Designing an antibody Fv against an IrrE N-terminal-like domain

The binder covers a largely helical surface of an IrrE N-terminal-like domain-containing protein from Carnobacteriaceae. This surface runs from the target's first helix, across a patch of leucine and isoleucine side chains, to a loop rich in charged residues.

Target sequence, possibly one domain of the protein: MSERITELIEGLYNQYGTLDPFALVEHAGIDLHYVPYLDNPMGQYLKLVGTPTILLSDTLEGSPERFFVLSHELHHALEHEDICSYYTLNSLSRSKMEQEANKFAAAMCLNLYIEEQEKLPETTVDLLNEYGVPLQLSEILL

Starting antibody Fv: VH: QVQLQESGPGLVKPSQTLSLTCSFSGFPSPDSLSNYGWIRQPSGKGLEWLAYILVVVKTFYNPSLKSRLTISKDTSKNQVSLKITSVTAADTAVYFCARGENFIIAYWGQGTLVTVSS VL: DIQMTQSTSSLSASVGDRVTITCRASQRVSNYLAWYQQKPGKAVKLLIYYASNLESGVPSRFSGSGSGTDYTLTISSLQQEDFATYFCQQFLYHPWTFGQGTKLEIK

A model of the two together, with the target as the first chain:
């Protein structure tokens, strides 16, 4: 895991005492909305009238995937000053930023699992079922 | 070339706080999760986990010593520290720091002897 | 706490022997089991992780096997440098726990 991702997670935990992404967005003053028109991607970070905002697909409501998707968008909120600059990046630079967002989200979810279960996940399916972490990312972590 | 080095007082009086520091260097910048911990071994006895940090921030303490232990990490200094309060002769041991990736503890220091004696 | 039991505390063998060291967990640990080698004055060395995976740089004469609660470390042809103390450890449940150790001595 990169040193930057480690710094972000440590900073969030030291400042807020939690790694729950729903609590973190509330503490950070990031607006969170479920919307019916978001399908691919299932989450999006943007600024509305200068207010940082995360939109989630309403299909995520009540699902384990909401944790992974929100954590992914939270990474963009922490690392992106300008969402327009993000969308103008070339495809290689954008792919690298998405990889970092995925690694951050998977680490956040793994922290939540270990805290809740007091044990390691035994299979990649455990993280998928509890927090929506894609199997491919869990295979890298475990 | 990876290295872990424990640093400690050698001798501590009963009722005082034992402070240990582990410095690590030569580790590559991993794409994996780093784990850190402290193990001790009294003379002629087995190994005992004291505390460990998983997935960046999750700290775990040996339940039999939990109220006396504090583990902390300073990432900017590449250091992990352990404090044990209110020591007794039972805390005399060789203390090891250890580090690993993805829950696999592959790297251990050589250990530092701490003696608790008046 | 999960108790890890190495029933043999000391084992005598000769160079060239096949040696098996056993470890039993008080409950299922799902192959979250590691083996370590300890020699006086040296850093502890990881040999095997996830019950059967050989750590990089460890000689192929070392192997691990087992499942559930019963695990073994095997040295297929003992060498002079293999005389040491061997510990198993489970890392599935908090707290992580070690076996008592098995000292392998020259016969």
């Amino acid at each position: 895991m990169s040193e930057r991702i480690t710094e972000l997670i440590e900073g969030l935990y030291n400042q807020y005492g939690t790694l729950d992404p729903f609590a973190l967005v509330e503490h950070a003053g990031i607006d969170l909305h479920y919307v019916p028109y978001l399908d691919n991607p299932m989450g999006q970070y943007l600024k509305l009238v200068g207010t940082p905002t995360i939109l989630l697909s309403d299909t995520l409501e009540g699902s384990p995937e909401r944790f992974f998707v929100l954590s992914h968008e939270l990474h963009h909120a922490l690392e992106h000053e300008d969402i327009c600059s993000y969308y103008t990046l070339n495809s290689l630079s954008r792919s690298k930023m998405e990889q970092e967002a995925n690694k951050f989200a998977a680490a956040m979810c793994l922290n939540l699992y270990i805290e809740e279960q007091e044990k390691l996940p035994e299979t990649t399916v455990d993280l998928l079922n509890e927090y929506g972490v894609p199997l491919q990312l869990s295979e890298i972590l475990l | 070339q990876v290295q872990l080095q424990e640093s400690g007082p050698g001798l501590v009086k009963p009722s005082q706080t034992l402070s240990l520091t582990c410095s690590f260097s030569g580790f590559p910048s991993p794409d994996s999760l780093s784990n850190y911990g402290w193990i001790r071994q009294p003379s002629g006895k087995g190994l005992e986990w004291l505390a460990y940090i998983l997935v960046v921030v999750k700290t775990f303490y040996n339940p039999s010593l939990k109220s006396r232990l504090t583990i902390s990490k300073d990432t900017s200094k590449n250091q992990v520290s352990l404090k044990i309060t209110s020591v007794t002769a039972a805390d005399t041991a060789v203390y090891f720091c250890a580090r690993g990736e993805n829950f696999i503890i592959a790297y251990w220091g050589q250990g530092t002897l701490v003696t608790v004696s008046s | 706490d999960i108790q890890m039991t190495q029933s043999t505390s000391s084992l005598s063998a000769s160079v060239g022997d096949r040696v098996t060291i056993t470890c039993r967990a008080s409950q299922r640990v799902s192959n979250y089991l590691a083996w370590y080698q300890q020699k006086p004055g040296k850093a502890v060395k990881l040999l095997i992780y996830y019950a059967s995976n050989l750590e990089s740089g460890v000689p192929s004469r070392f192997s691990g096997s087992g499942s559930g609660t019963d695990y073994t470390l095997t040295i297929s042809s003992l060498q002079q440098e293999d005389f040491a103390t061997y510990f198993c450890q489970q890392f599935l449940y908090h707290p992580w726990t070690f076996g008592q150790g098995t000292k392998l001595e020259i016969k």

Residues are numbered sequentially along each chain, not by an antibody convention. Every structure and change in binding here is computed rather than measured. Each trial mutates the template, meaning the best design so far, and is compared with it.

1. What happens when heavy-chain proline 30 goes to threonine, valine 56 to phenylalanine and lysine 58 to leucine? Prediction: The combination is expected to destabilize the complex, so the template stays. Heavy-chain Thr30 loses the backbone hydrogen bond to target Met1. Heavy-chain Phe56 keeps target Thr6 but trades Ile9 and Glu10 for Met1, while heavy-chain Leu58 leaves target Glu115 for Tyr13, Leu19 and Asn111. Heavy-chain Val55 also lets go of target Leu110 and Asn111. The losses may outweigh the gains, but no single mutation can be blamed.

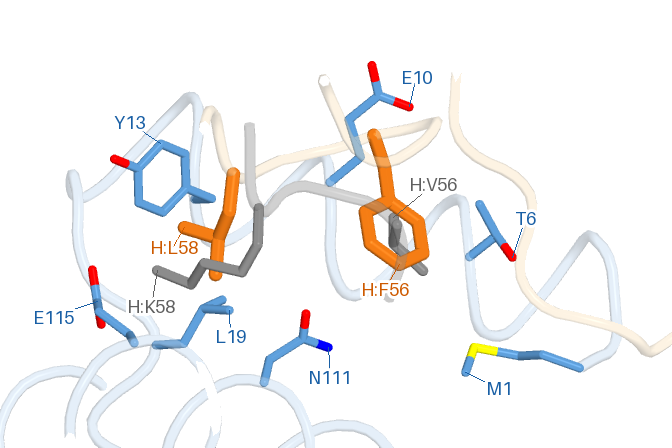
Heavy-chain valine 56 to phenylalanine and lysine 58 to leucine, with old side chains gray, new ones orange, and target residues including Thr6 and Tyr13 blue. In every panel, a dashed line is a polar contact in that particular model; the discussion ignores those that don't recur across predictions.

2. What follows from changing heavy-chain proline 30 to leucine, heavy-chain phenylalanine 60 to proline and light-chain serine 30 to arginine? Prediction: Computed affinity falls sharply, and the mutations are dropped. In the template, these positions respectively hydrogen-bond to target Met1, rest against Ile114 and hydrogen-bond to Glu122. The variant cannot be placed reliably on the target, so its contacts offer no explanation.

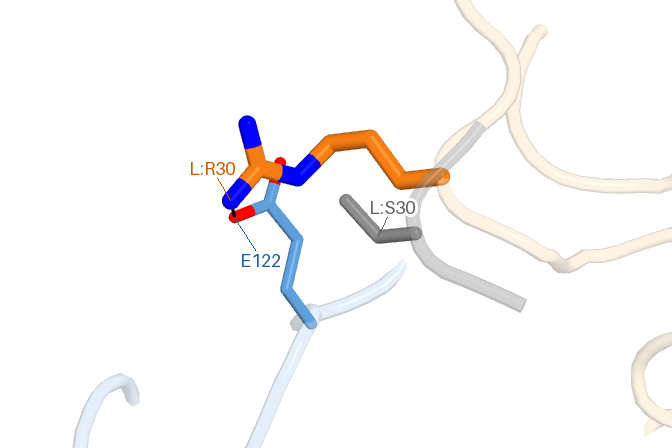
Light-chain serine 30 to arginine, shown with target Glu122.

3. How does the design fare with heavy-chain proline 30 to tryptophan, aspartate 31 to glutamine and lysine 58 to tyrosine? Prediction: The set is predicted to be harmful and is not kept. Heavy-chain Pro30 and Asp31 normally make backbone hydrogen bonds with target Met1, and heavy-chain Lys58 lies against target Glu115. The new arrangement is too uncertain to show which contacts survive.

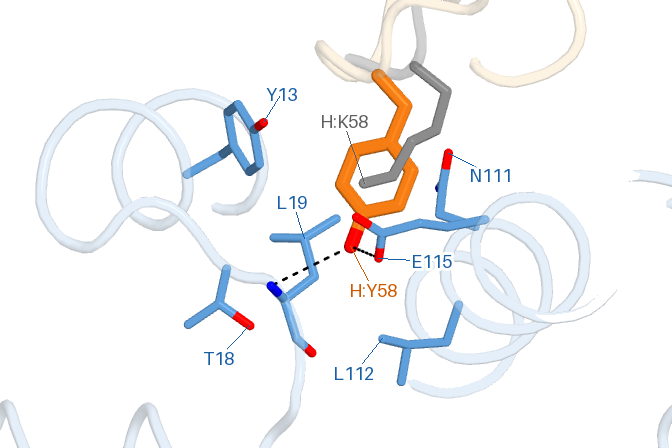
Heavy-chain lysine 58 to tyrosine, with target Tyr13, Leu19, Asn111 and Glu115.

4. What about heavy-chain proline 30 to serine, serine 32 to aspartate and valine 57 to isoleucine? Prediction: Modelled affinity falls, and the template stands. Heavy-chain positions 30 and 32 lose their backbone hydrogen bonds with target Met1. Heavy-chain Val57 sits against target Ile9, Glu10 and Tyr13, whereas isoleucine only grazes Asn111. A looser hold on the target's N-terminal end probably outweighs a new contact between light-chain Phe91 and target Leu120.

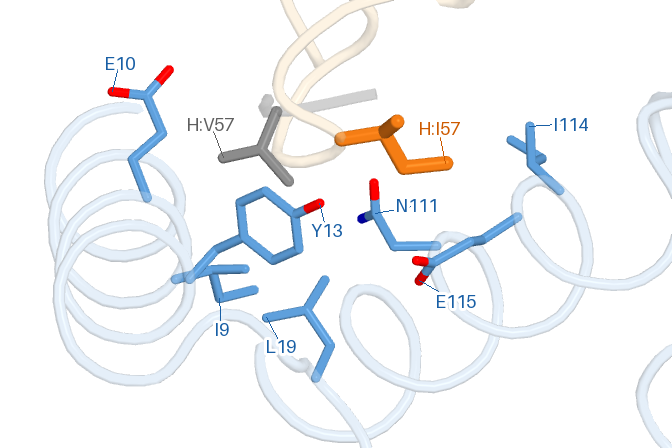
Heavy-chain valine 57 to isoleucine, with target Ile9, Glu10, Tyr13 and Asn111.

5. What does heavy-chain lysine 58 to tyrosine do alone? Prediction: It is expected to be damaging, so lysine stays. The flexible lysine lies against target Glu115, while the tyrosine variant has no dependable placement. A rigid ring may fit poorly here, which could also contribute to the result of trial 3.

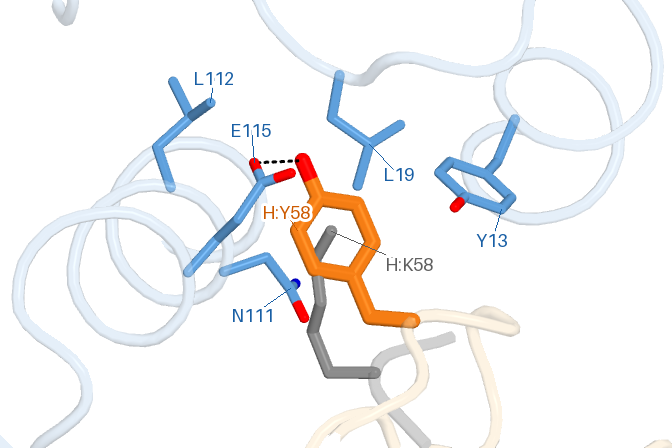
Heavy-chain lysine 58 to tyrosine, with target Tyr13, Leu112 and Glu115.

6. And heavy-chain lysine 58 to leucine alone? Prediction: It is predicted to be tolerated, with no gain to carry forward. Leucine exchanges target Glu115 for Tyr13, Leu19 and Asn111, a less charged setting. The binder shifts: heavy-chain Phe60 reaches target Glu115 and light-chain His94 hydrogen-bonds to target Glu118, while some contacts with target Met1 and Leu110 disappear. The loss in trial 1 therefore probably involves its other mutations.

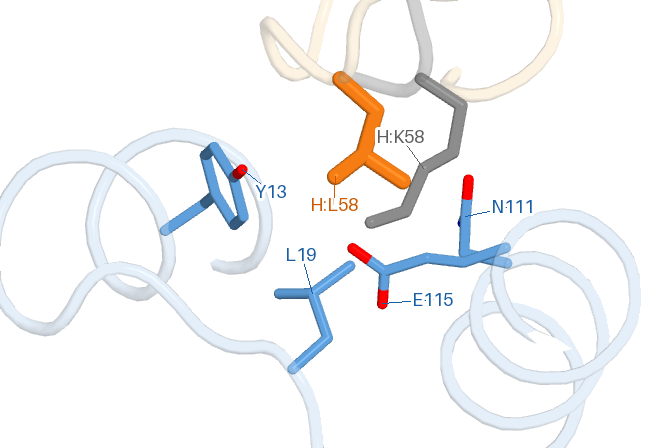
Heavy-chain lysine 58 to leucine, with target Tyr13, Leu19, Asn111 and Glu115.

7. What results from heavy-chain serine 32 to leucine, asparagine 102 to methionine and phenylalanine 103 to methionine? Prediction: They are predicted to destabilize the complex greatly and are discarded. In the template, heavy-chain Ser32 bonds to the backbone of target Met1, heavy-chain Asn102 brushes target Ile140 and Leu141, and heavy-chain Phe103 covers target Leu110, Ile114 and Leu120. Taking the ring off that hydrophobic patch is a plausible cause, but it is not isolated, and the variant's geometry is unreliable.

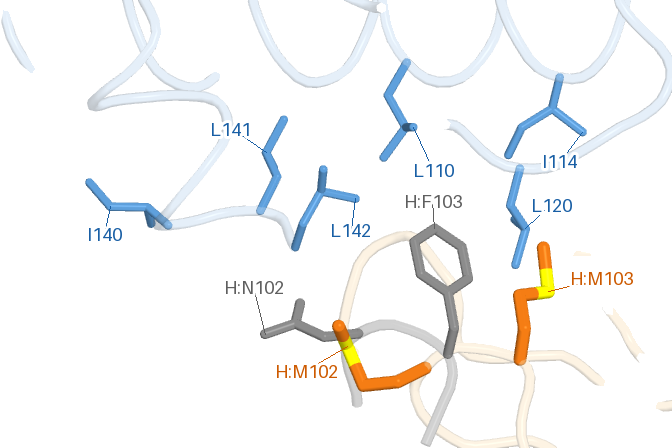
Heavy-chain asparagine 102 and phenylalanine 103 each to methionine, with target Leu110, Ile114, Leu120 and Leu141.

8. How does light-chain histidine 94 to lysine affect binding? Prediction: Computed affinity falls steeply, and histidine is retained. This CDR-L3 residue only skims target Glu118, and the lysine variant yields no trustworthy binding position. The contacts do not explain so large a loss, especially as a positive charge might seem suited to a nearby glutamate.

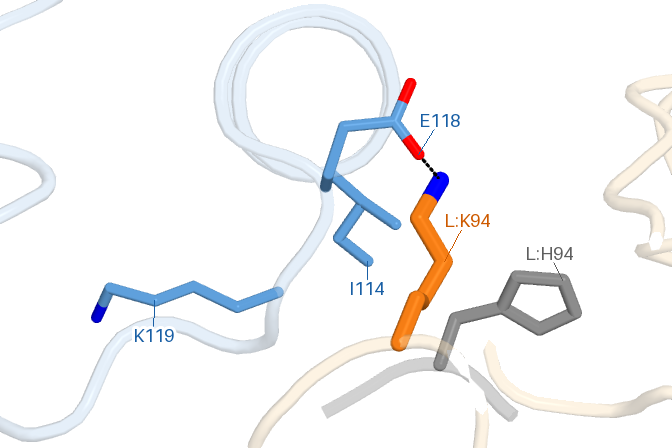
Light-chain histidine 94 to lysine, with target Ile114, Glu118 and Lys119.

9. What does heavy-chain proline 30 to aspartate do? Prediction: It is expected to be harmful, leaving the template unchanged. Aspartate makes only glancing contact with target Ser2, and heavy-chain positions 30 and 31 lose their backbone hydrogen bonds to target Met1. Proline restricts backbone rotation and may hold CDR-H1 in shape, consistent with the earlier losses whenever it is replaced.

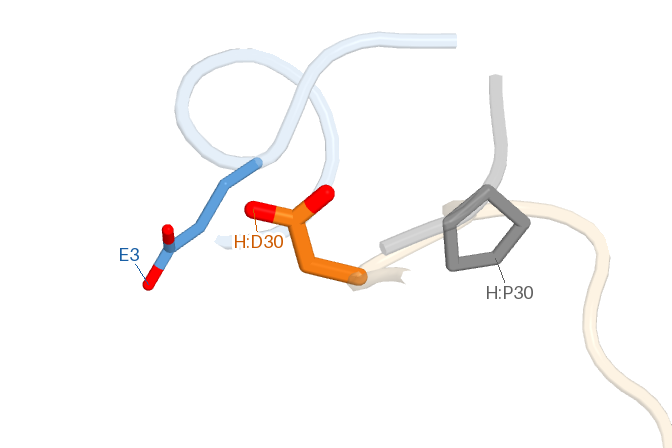
Heavy-chain proline 30 to aspartate, with target Glu3 and the old binder superimposed on the new pose.

10. What happens with heavy-chain valine 55 to leucine, heavy-chain phenylalanine 60 to methionine and light-chain tyrosine 32 to phenylalanine? Prediction: The set is predicted to be harmless but no better, and is not adopted. Heavy-chain Leu55 still touches target Leu110 and Asn111 and adds Ile114, though the hydrogen bond to Asn111 goes. Heavy-chain Met60 keeps contact with target Ile114, joined by heavy-chain Leu54. Light-chain Phe32 gives up hydrogen bonds to target Pro121 and Glu122. Extra nonpolar packing may offset the lost bonds.

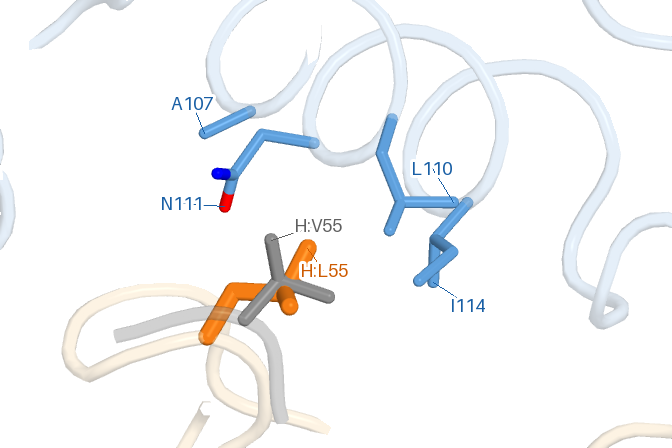
Heavy-chain valine 55 to leucine, with target Ala107, Leu110, Asn111 and Ile114.

11. What is the effect of heavy-chain phenylalanine 60 to tryptophan, heavy-chain phenylalanine 103 to tyrosine and light-chain tyrosine 93 to phenylalanine? Prediction: Modelled affinity falls, so none is kept. Heavy-chain Tyr103 still covers the hydrophobic patch and light-chain Phe93 still meets target Lys119, but heavy-chain Trp60 loses target Ile114. A new salt bridge from heavy-chain Lys58 to target Glu118 does not compensate. Tryptophan's bulk or the added hydroxyl among nonpolar residues could be responsible.

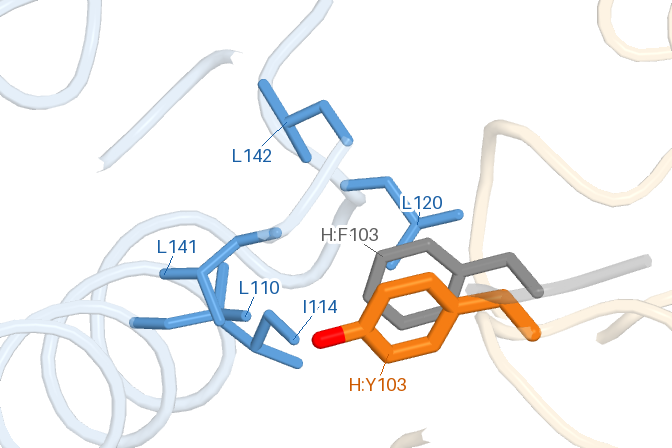
Heavy-chain phenylalanine 103 to tyrosine, with target Leu110, Ile114 and Leu120.

12. How does light-chain tyrosine 32 to phenylalanine fare alone? Prediction: Expected affinity is about the same, and the template stays. The ring remains against target Leu120 and Glu122 but, lacking a hydroxyl, no longer bonds to the backbone of Pro121 and Glu122. Light-chain His94 gains a hydrogen bond to target Glu118, while some heavy-chain contacts with target Met1 and Leu110 lapse. The hydroxyl appears dispensable.

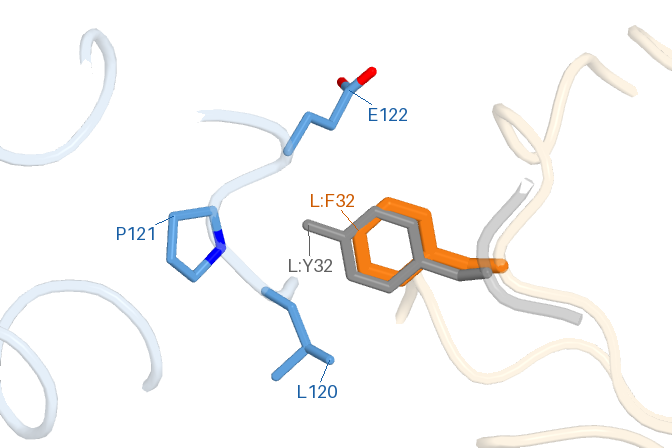
Light-chain tyrosine 32 to phenylalanine, with target Leu120, Pro121 and Glu122.

13. What comes of heavy-chain valine 55 to leucine with light-chain leucine 92 to tyrosine and tyrosine 93 to phenylalanine? Prediction: The combination is predicted to be severely damaging and is dropped. No credible placement emerges. In the template, light-chain Leu92 fits against target Leu120 and Glu122 and bonds to the backbone of Leu120. Tyrosine may crowd that close approach. The other mutations appear in trials 10 and 11 with milder outcomes, which supports this suspicion without proving it.

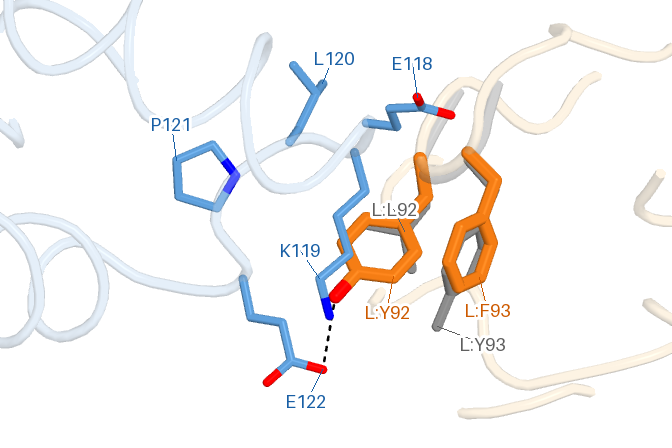
Light-chain leucine 92 to tyrosine and tyrosine 93 to phenylalanine, with target Glu118 through Glu122.

14. What does heavy-chain valine 56 to methionine do? Prediction: It is expected to stabilize the complex, and the variant becomes the template. This CDR-H2 position keeps target Thr6 and Ile9 and exchanges Glu10 for Met1. A longer, flexible, nonpolar side chain may follow the helix surface better than branched valine. Phenylalanine also reaches target Met1 in trial 1, but there contact with Ile9 is lost.

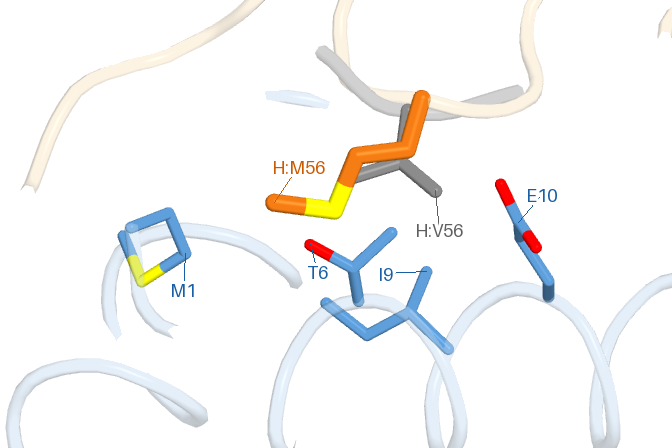
Heavy-chain valine 56 to methionine, with target Met1, Thr6, Ile9 and Glu10.

15. With heavy-chain Met56 in place, what follows from heavy-chain valine 55 to leucine, heavy-chain phenylalanine 60 to glutamine and light-chain tyrosine 32 to phenylalanine? Prediction: Computed affinity rises, and all three enter the template. The binder shifts, moving heavy-chain Leu55 from target Leu110 and Asn111 to Glu3 and leaving heavy-chain Gln60 just brushing target Ile114. Light-chain Phe32 keeps its packing but loses the bond to target Pro121. Heavy-chain Met56 gains target Ser2 and Ile5 and a backbone hydrogen bond to Thr6, while heavy-chain Pro30, Asp31 and Leu33 release target Met1. Better seating of the methionine may explain the gain, though no single mutation can be credited.

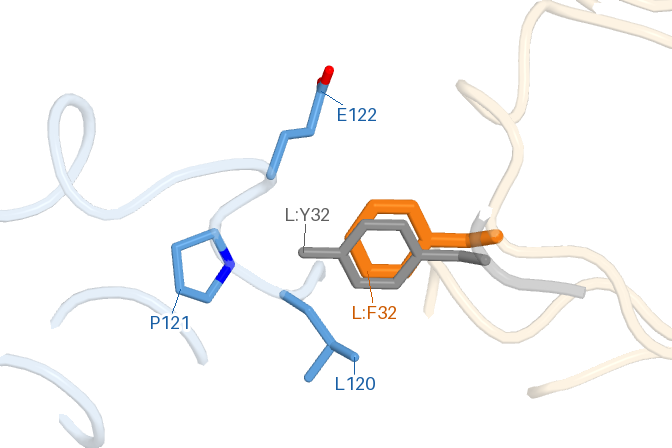
Light-chain tyrosine 32 to phenylalanine, shown with target Leu120, Pro121 and Glu122.

16. What about heavy-chain phenylalanine 103 to tryptophan? Prediction: It is predicted to be tolerated without benefit, so phenylalanine remains. Either ring rests on target Leu120, and heavy-chain Leu33 picks up target Leu141. The larger ring apparently finds little more to cover.

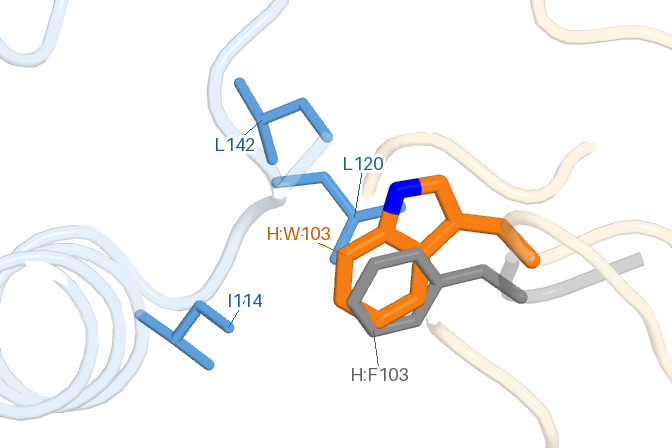
Heavy-chain phenylalanine 103 to tryptophan, with target Ile114, Leu120 and Leu142.

The best design overall comes from trial 15 and carries heavy-chain Leu55, Met56 and Gln60 with light-chain Phe32. Its predicted binding is far better than that of the starting design, and its interface is modelled with moderate confidence.

Final antibody Fv: VH: QVQLQESGPGLVKPSQTLSLTCSFSGFPSPDSLSNYGWIRQPSGKGLEWLAYILLMVKTQYNPSLKSRLTISKDTSKNQVSLKITSVTAADTAVYFCARGENFIIAYWGQGTLVTVSS VL: DIQMTQSTSSLSASVGDRVTITCRASQRVSNFLAWYQQKPGKAVKLLIYYASNLESGVPSRFSGSGSGTDYTLTISSLQQEDFATYFCQQFLYHPWTFGQGTKLEIK

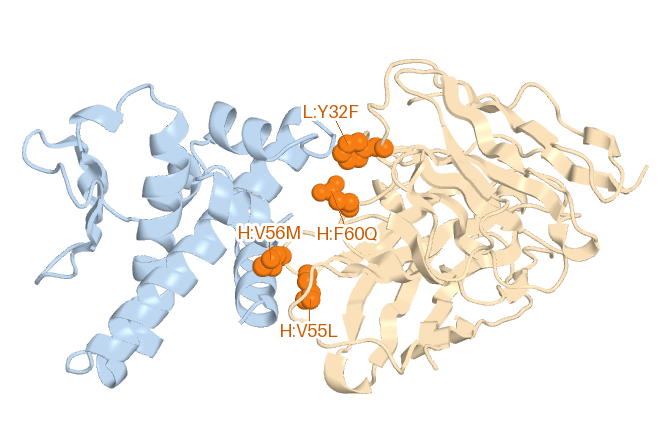
The whole final complex, with the target pale blue, the binder pale orange and side chains that differ from the start as orange spheres.

The predictions favor a binder that holds both the target's helices and its charged loop. On the helices, they favor a flexible, nonpolar side chain at heavy-chain position 56, where methionine lies against target Ser2, Ile5, Lys103 and Leu141 and makes backbone hydrogen bonds to Thr6 and Asn111. Beside it, heavy-chain Lys58 meets target Glu10, Tyr13 and Asn111, and polar heavy-chain Thr59 hydrogen-bonds to target Glu10. Heavy-chain Leu55 and Gln60 are favored only as a set with light-chain Phe32, tested with that methionine present.

On the loop, target Leu120 gathers nonpolar partners: aromatic rings at heavy-chain 103 and light-chain 32, and leucine at light-chain 92. Light-chain Tyr93 lies along target Lys119, while light-chain Ser30, Leu92 and His94 hydrogen-bond to target Glu122, Leu120 and Glu118, respectively.

On the starting template, the predictions disfavor aspartate at heavy-chain 30, tyrosine at heavy-chain 58 and especially lysine at light-chain 94. Combined mutations suggest, less certainly, avoiding other replacements of heavy-chain Pro30, proline or tryptophan at heavy-chain 60, loss of the ring at heavy-chain 103 and tyrosine at light-chain 92.